Client: My target is the AsnC/Lrp ligand binding domain-containing transcription regulator from Rhizobium meliloti, possibly just one domain of it: MQAAHLVARFESGKTCDQIAPRVKAIPFVTRIDSLAGEIDLLVSVDADSIDSVEDVRRQVASVPGIATVTTALVLRRHL

My starting design is an 82-residue minibinder: MSKEEENREIFDKLVKFAAKVLGISEEEAAKSIAMVLPEVISVIDNPPKKKEIPFRSSSGELLAILVVELFESGEHVVRILQ

Predicted structure:
């Protein structure tokens, strides 16, 4: 299993309510946080492999209203 | 897990991740990751720390910036910024 967080920004004028339902439906997504500031959405992923994490990133990036998605790959958990 | 085993797992993860994100072979990614692995490990071992690390091809070309940071979840993560 490979944990990751996808850091997403919305297109101008889009909201979490418009976007989160579509992201929630993507396999391996375990948590979605709506944030204020420079990051609009933080998507937690627990996938089978790094290849699967990238597949999830592509699916999230394809959701209408998402401007950018960057993967933050987990290297070590301290808890 | 021993430190050596953990570092080996981190190396393997970074190679696969860089290859996938940047569209380079795992063989080329391994060369580039090996150049920065000590710095990545140093960041992980000395929390709380965030570091931007230039990621270069074997010929010295800048391919990306690795951002290694501690998330509020208590995890060290890496992002690859092109």
């Amino acid at each position: 299993m490979q944990a990751a967080h996808l850091v997403a920004r919305f297109e101008s004028g889009k909201t979490c309510d418009q976007i989160a339902p579509r992201v929630k439906a993507i396999p391996f997504v375990t948590r979605i946080d709506s944030l204020a500031g420079e990051i609009d959405l933080l998507v937690s992923v627990d996938a089978d492999s790094i290849d699967s994490v990238e597949d999830v990133r592509r699916q999230v990036a394809s959701v209408p209203g998402i401007a950018t998605v960057t993967t933050a790959l987990v290297l070590r958990r301290h808890l | 897990m021993s430190k050596e085993e953990e570092n080996r797992e981190i190396f393997d993860k970074l190679v696969k991740f860089a290859a996938k994100v940047l569209g380079i072979s795992e063989e080329e990614a391994a060369k580039s990751i090996a150049m920065v692995l000590p710095e990545v490990i140093s960041v992980i071992d000395n929390p709380p720390k965030k570091k931007e690390i230039p990621f270069r091809s074997s010929s010295g070309e800048l391919l990306a910036i690795l951002v290694v940071e501690l998330f509020e979840s208590g995890e060290h993560v890496v992002r690859i910024l092109q």

Where do they meet?

Consultant: The binder's third strand pairs with a target strand, making backbone hydrogen bonds to target L73, L75, R76 and, in the adjoining loop, H78. The binder's first helix touches target Q2, I50, D51, E54 and part of that strand, while its second helix meets target L75 and R76. All structures and binding changes here are computed, and none is confirmed by measurement.

Client: Each trial mutates the best design so far, which I'll call the template. In the first, binder H76 on strand 3 hydrogen-bonds to target H78, and binder L81 grazes target T70. Is predicted binding lost with H76Y/L81K?

Consultant: Yes, predicted binding declines. Tyrosine keeps the backbone pairing and rests against target H78 without the hydrogen bond, and lysine finds no lasting partner. Histidine may fit this spot better, but either mutation could be responsible.

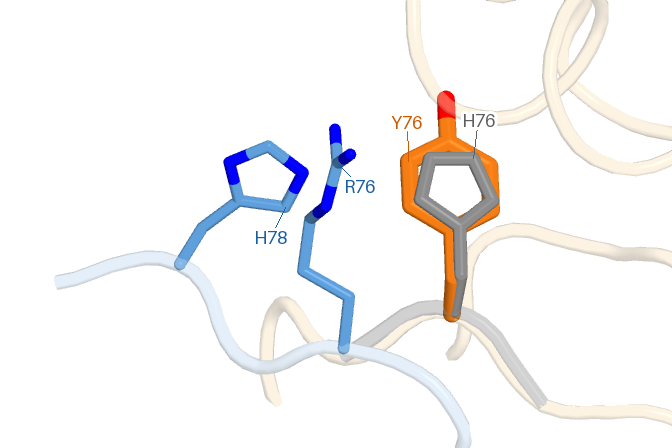
H76Y is shown by target R76 and H78, with the old side chain gray, the new one orange and target residues blue. Throughout, dashed lines are the polar contacts of just the one model drawn; some don't hold up in repeat predictions, and the text doesn't count them.

Client: Binder H76 also pairs its backbone with target L75 and R76. Which direction does the modelled affinity move with H76E alone?

Consultant: Downward. Glutamate keeps the pairing, hydrogen-bonds to target H78 and adds contact with target R76. A negative charge beside arginine looks attractive, so the contacts don't explain the decline.

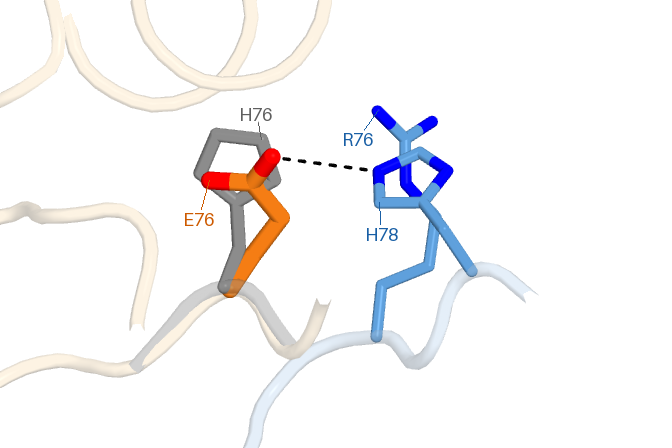
H76E is shown with target R76 and H78.

Client: On helix 1, binder K20 lies against target D51 and E54, forming a salt bridge with D51. Binder H76 still touches target H78. Is predicted binding better after K20N/H76W, or not?

Consultant: Not. It's predicted to be far worse. Asparagine makes only a hydrogen bond to target D51, while tryptophan keeps the hydrogen bonds at its position and also touches target R76. Losing the salt bridge plausibly hurts, though I can't separate that from replacing the histidine.

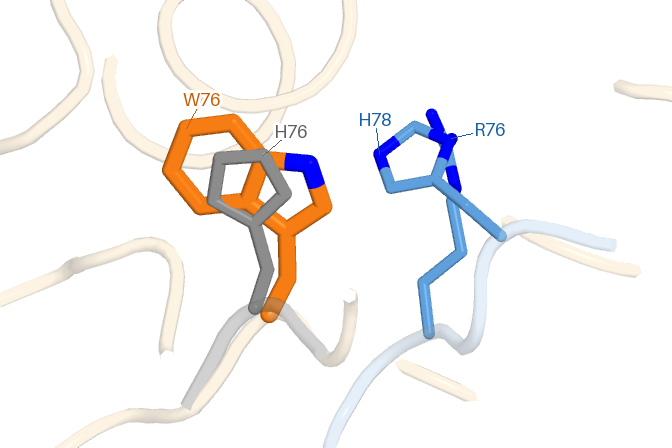
H76W is shown beside target R76 and H78.

Client: Next to H76, binder V77 sits against target A72, L73 and V74. So if I introduce H76E/V77M, does computed binding go down?

Consultant: Yes, it drops steeply. Methionine extends to target H5, glutamate forms a salt bridge with target R76, and binder F71 loses touch with target A72. H76E alone costs less, so the longer methionine probably adds to the damage, perhaps by crowding its neighbours.

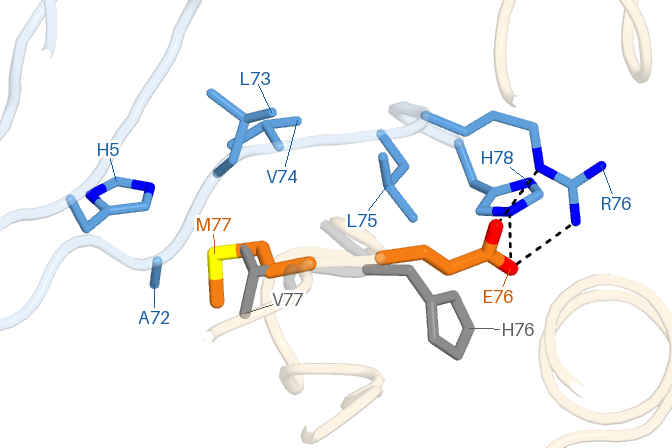
H76E/V77M is shown with target H5, A72, L73, V74, L75, R76 and H78.

Client: Binder K13, on helix 1, leans on target Q2 and I50. Is binding expected to be lost with K13N?

Consultant: Yes, it declines in the prediction. Asparagine still touches target I50 and now hydrogen-bonds to Q2. Lysine's long chain may cover this patch better, and a new hydrogen bond often gains little when it replaces one to water.

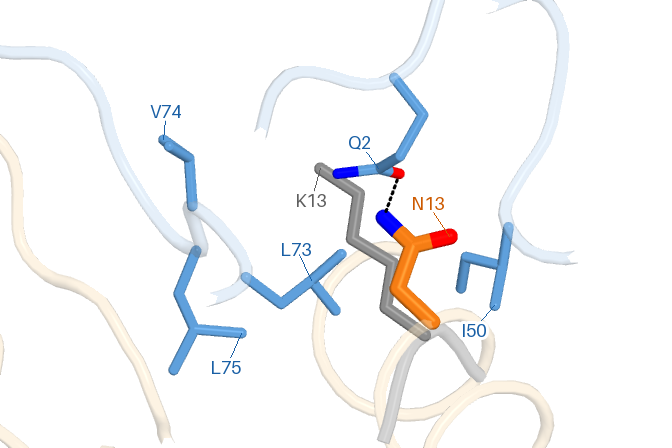
K13N is shown with target Q2, I50, L73, V74 and L75.

Client: One turn along, binder F17 nestles against target I50, T71 and L73. Which direction does predicted affinity move with F17Y?

Consultant: Downward. Tyrosine touches the same three residues, so the contacts offer no clear cause. My inference is that its hydroxyl is poorly suited to this largely nonpolar patch.

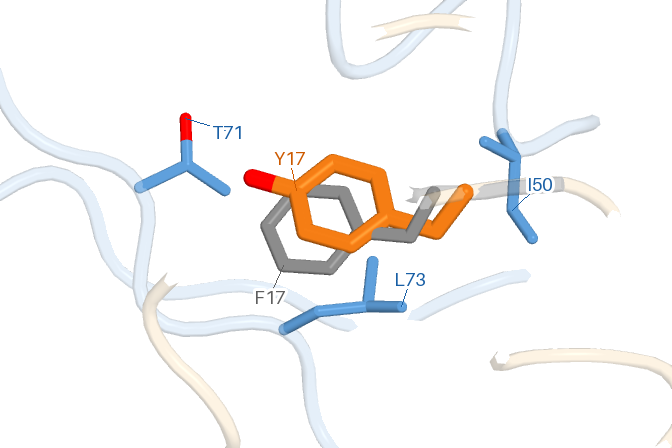
F17Y is shown against target I50, T71 and L73.

Client: On strand 2, binder F71 contacts target H5 and A72. Is modelled binding better after F71W, or not?

Consultant: Better, yes, and F71W enters the template. Tryptophan keeps both contacts and also reaches target L42. Its larger ring system probably buries hydrophobic surface on the target's sheet that phenylalanine leaves uncovered.

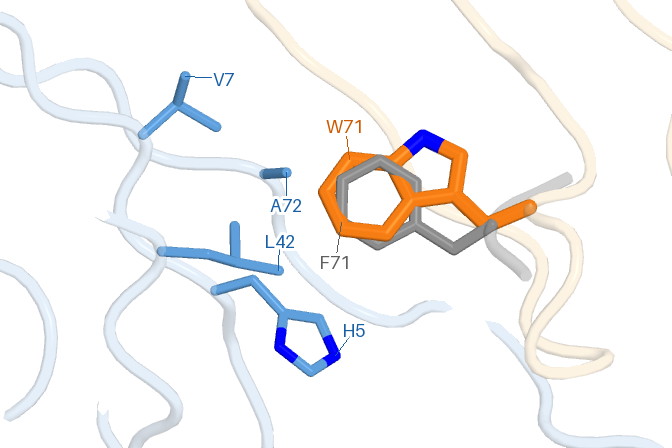
F71W is shown with target H5, V7, L42 and A72.

Client: Binder L14, on helix 1, rests on target L75. So if I introduce L14F, does predicted binding go down?

Consultant: Yes, it drops a long way. Phenylalanine makes no persistent contact with the target. The rigid ring may not fit the space leucine occupies, which could disturb how the helix sits.

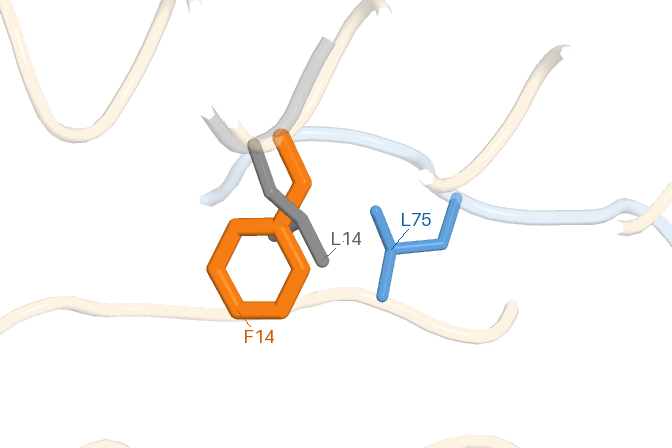
L14F is shown near target L75.

Client: Binder E69, on strand 2, has no stable target contact, and binder R79, on strand 3, touches target A72. Is predicted binding lost with E69S/R79I?

Consultant: No, it's gained, and both mutations join the template. Serine stays clear of the target, isoleucine touches target A72, and binder E6 now lies against target R76. A branched, nonpolar residue may suit both the strand and the alanine opposite, but neither mutation is tested alone.

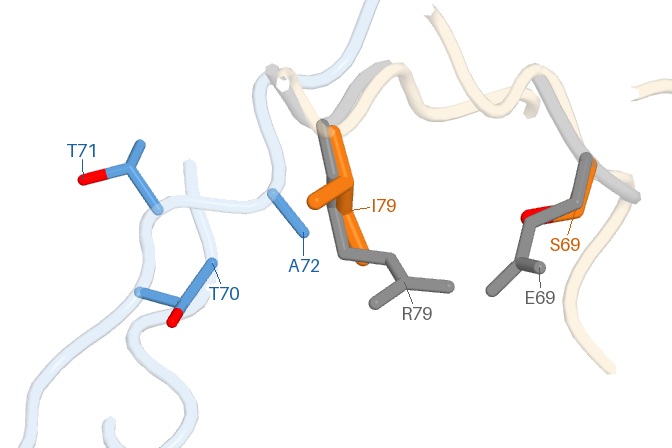
E69S/R79I is shown with target T70, T71 and A72.

Client: Binder W71 covers target H5, L42 and A72. On strand 3, binder V78 pairs its backbone with target L73 and touches L75. Which direction does computed affinity move with W71L/V78I?

Consultant: Downward. Leucine only brushes target H5, while isoleucine keeps valine's contacts. The lost aromatic coverage is a likely cause, though extra bulk at binder position 78 could contribute.

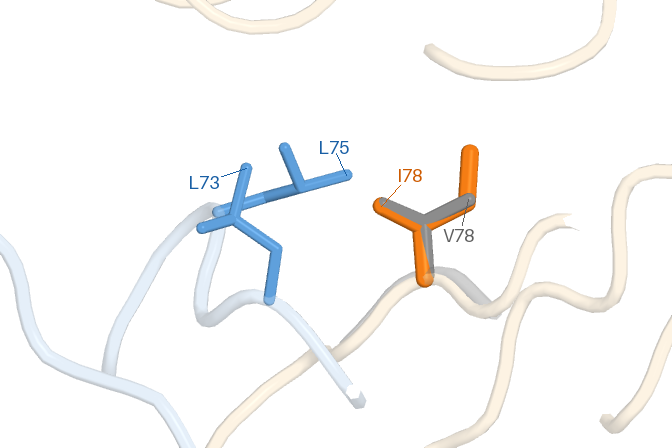
V78I is shown with target L73 and L75.

Client: The template still has V78 against target L73 and L75. Is predicted binding better after V78H, or not?

Consultant: Not. It comes out much worse. The new histidine loses the backbone bond to target L73, hydrogen-bonds to target H5 and lies against A72, L73 and V74. Target H78 now pairs with binder E75 in place of G74, suggesting that the strand slips out of register.

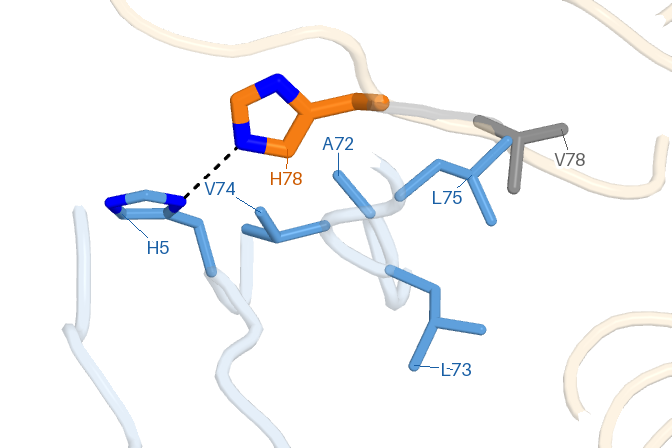
Binder V78H is shown with target H5, A72, L73, V74 and L75.

Client: So if I introduce V78F at that same valine beside target L73 and L75, does modelled binding go down?

Consultant: Yes, it drops sharply. Phenylalanine retains both the backbone bond and the contact with target L75, although binder E6 loses its packing against target R76. That hardly explains so large a fall, but the position may only have room for a small side chain.

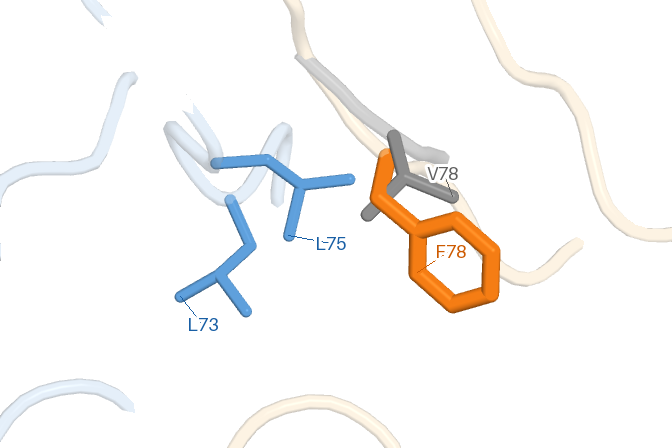
V78F is shown beside target L73 and L75.

Client: On strand 3, binder E75 touches target H5, V74 and R77, with a hydrogen bond to H5 and a salt bridge to R77. Binder L14 meets target L75. Is predicted binding lost with L14H/E75D?

Consultant: Yes, it declines greatly. Histidine has no lasting target contact, and the shorter aspartate keeps both polar links but no longer packs against target H5. Given L14F, I suspect the ring at binder position 14, though this trial can't apportion the loss.

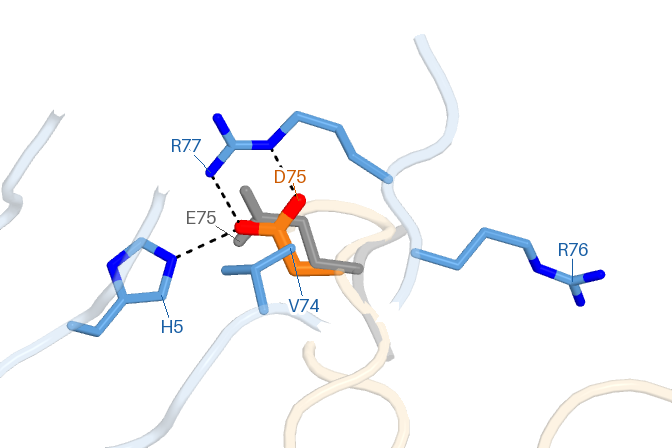
E75D is shown with target H5, V74, R76 and R77.

Client: Binder P47 lies in a loop and has no regular contact with the target. Which direction does expected affinity move with P47R?

Consultant: Upward, so the template takes on P47R. Arginine lies against target H78 and hydrogen-bonds to it. Meanwhile, target R76 loses its salt bridge with binder D45 and its packing with binder E6 and I44. The new contact seems to outweigh those losses, and removing proline may also let the loop adjust.

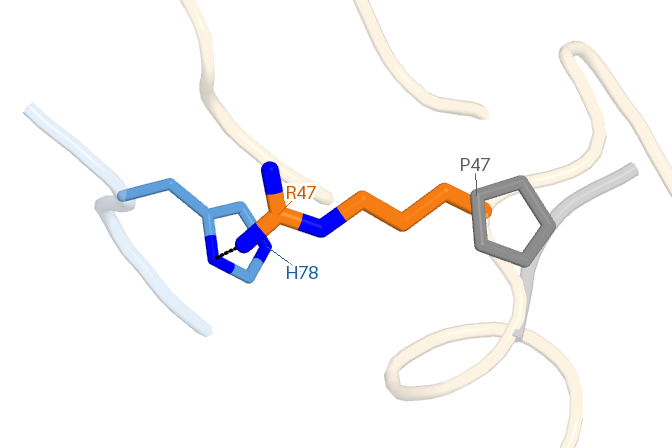
P47R is shown with target H78.

Client: Back to binder L14 and its contact with target L75. Is computed binding better after L14A, or not?

Consultant: Not better; it's about unchanged, and the template keeps leucine. Alanine only skims target L75, so that contact appears to contribute little. This suggests that the trouble with L14F comes more from accommodating a ring than from losing leucine.

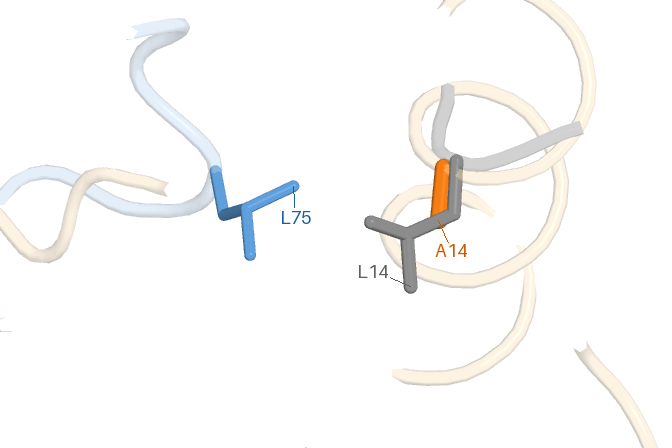
L14A is shown near target L75.

Client: Binder V78 has its backbone bond to target L73 and its side chain on L75. So if I introduce V78T, does predicted binding go down?

Consultant: Yes, it drops heavily. Threonine touches target A72, L73 and V74, but the backbone bond is gone. So are the hydrogen bonds from binder G74 to target H78 and from binder E75 to target H5. Threonine is nearly valine's shape, so the position probably needs to be nonpolar as well as small.

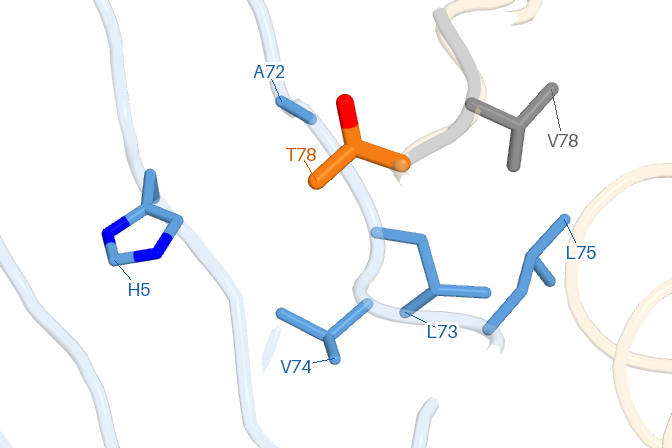
V78T is shown with target H5, A72, L73, V74 and L75.

Client: Which design is best overall?

Consultant: The one carrying P47R/E69S/F71W/R79I. It is predicted to bind far better than the start, with a confidently modelled interface: MSKEEENREIFDKLVKFAAKVLGISEEEAAKSIAMVLPEVISVIDNRPKKKEIPFRSSSGELLAILVVSLWESGEHVVIILQ

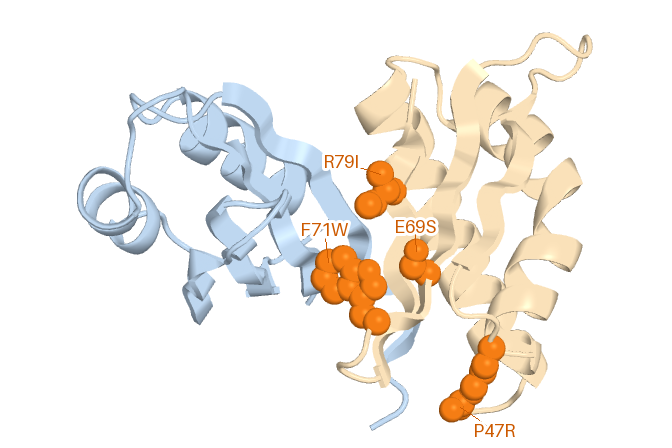
The final complex is shown with the target pale blue, the binder pale orange and the side chains that differ from the start as orange spheres.

Client: So what does this target want from a binder?

Consultant: The predictions favor a binder strand held in register along target L73 to H78, with compact, nonpolar valines at binder positions 77 and 78. Histidine is preferred at binder 76, and binder E75 links to target H5 and R77. Around that strand, they favor a large aromatic at binder 71 to reach target L42, and arginine at binder 47 to engage target H78. Binder S69 and I79 are favored as a pair. On helix 1, they favor phenylalanine at 17 against target I50 and L73, lysine at 13 and, less certainly, lysine at 20 beside target D51.

They argue against bulky or polar residues at binder 78, rings at 14, a hydroxyl on the ring at 17 and probably a long side chain at 77. An added hydrogen bond or salt bridge doesn't by itself improve predicted binding; the side chain apparently has to fit its surroundings and leave the strand pairing intact.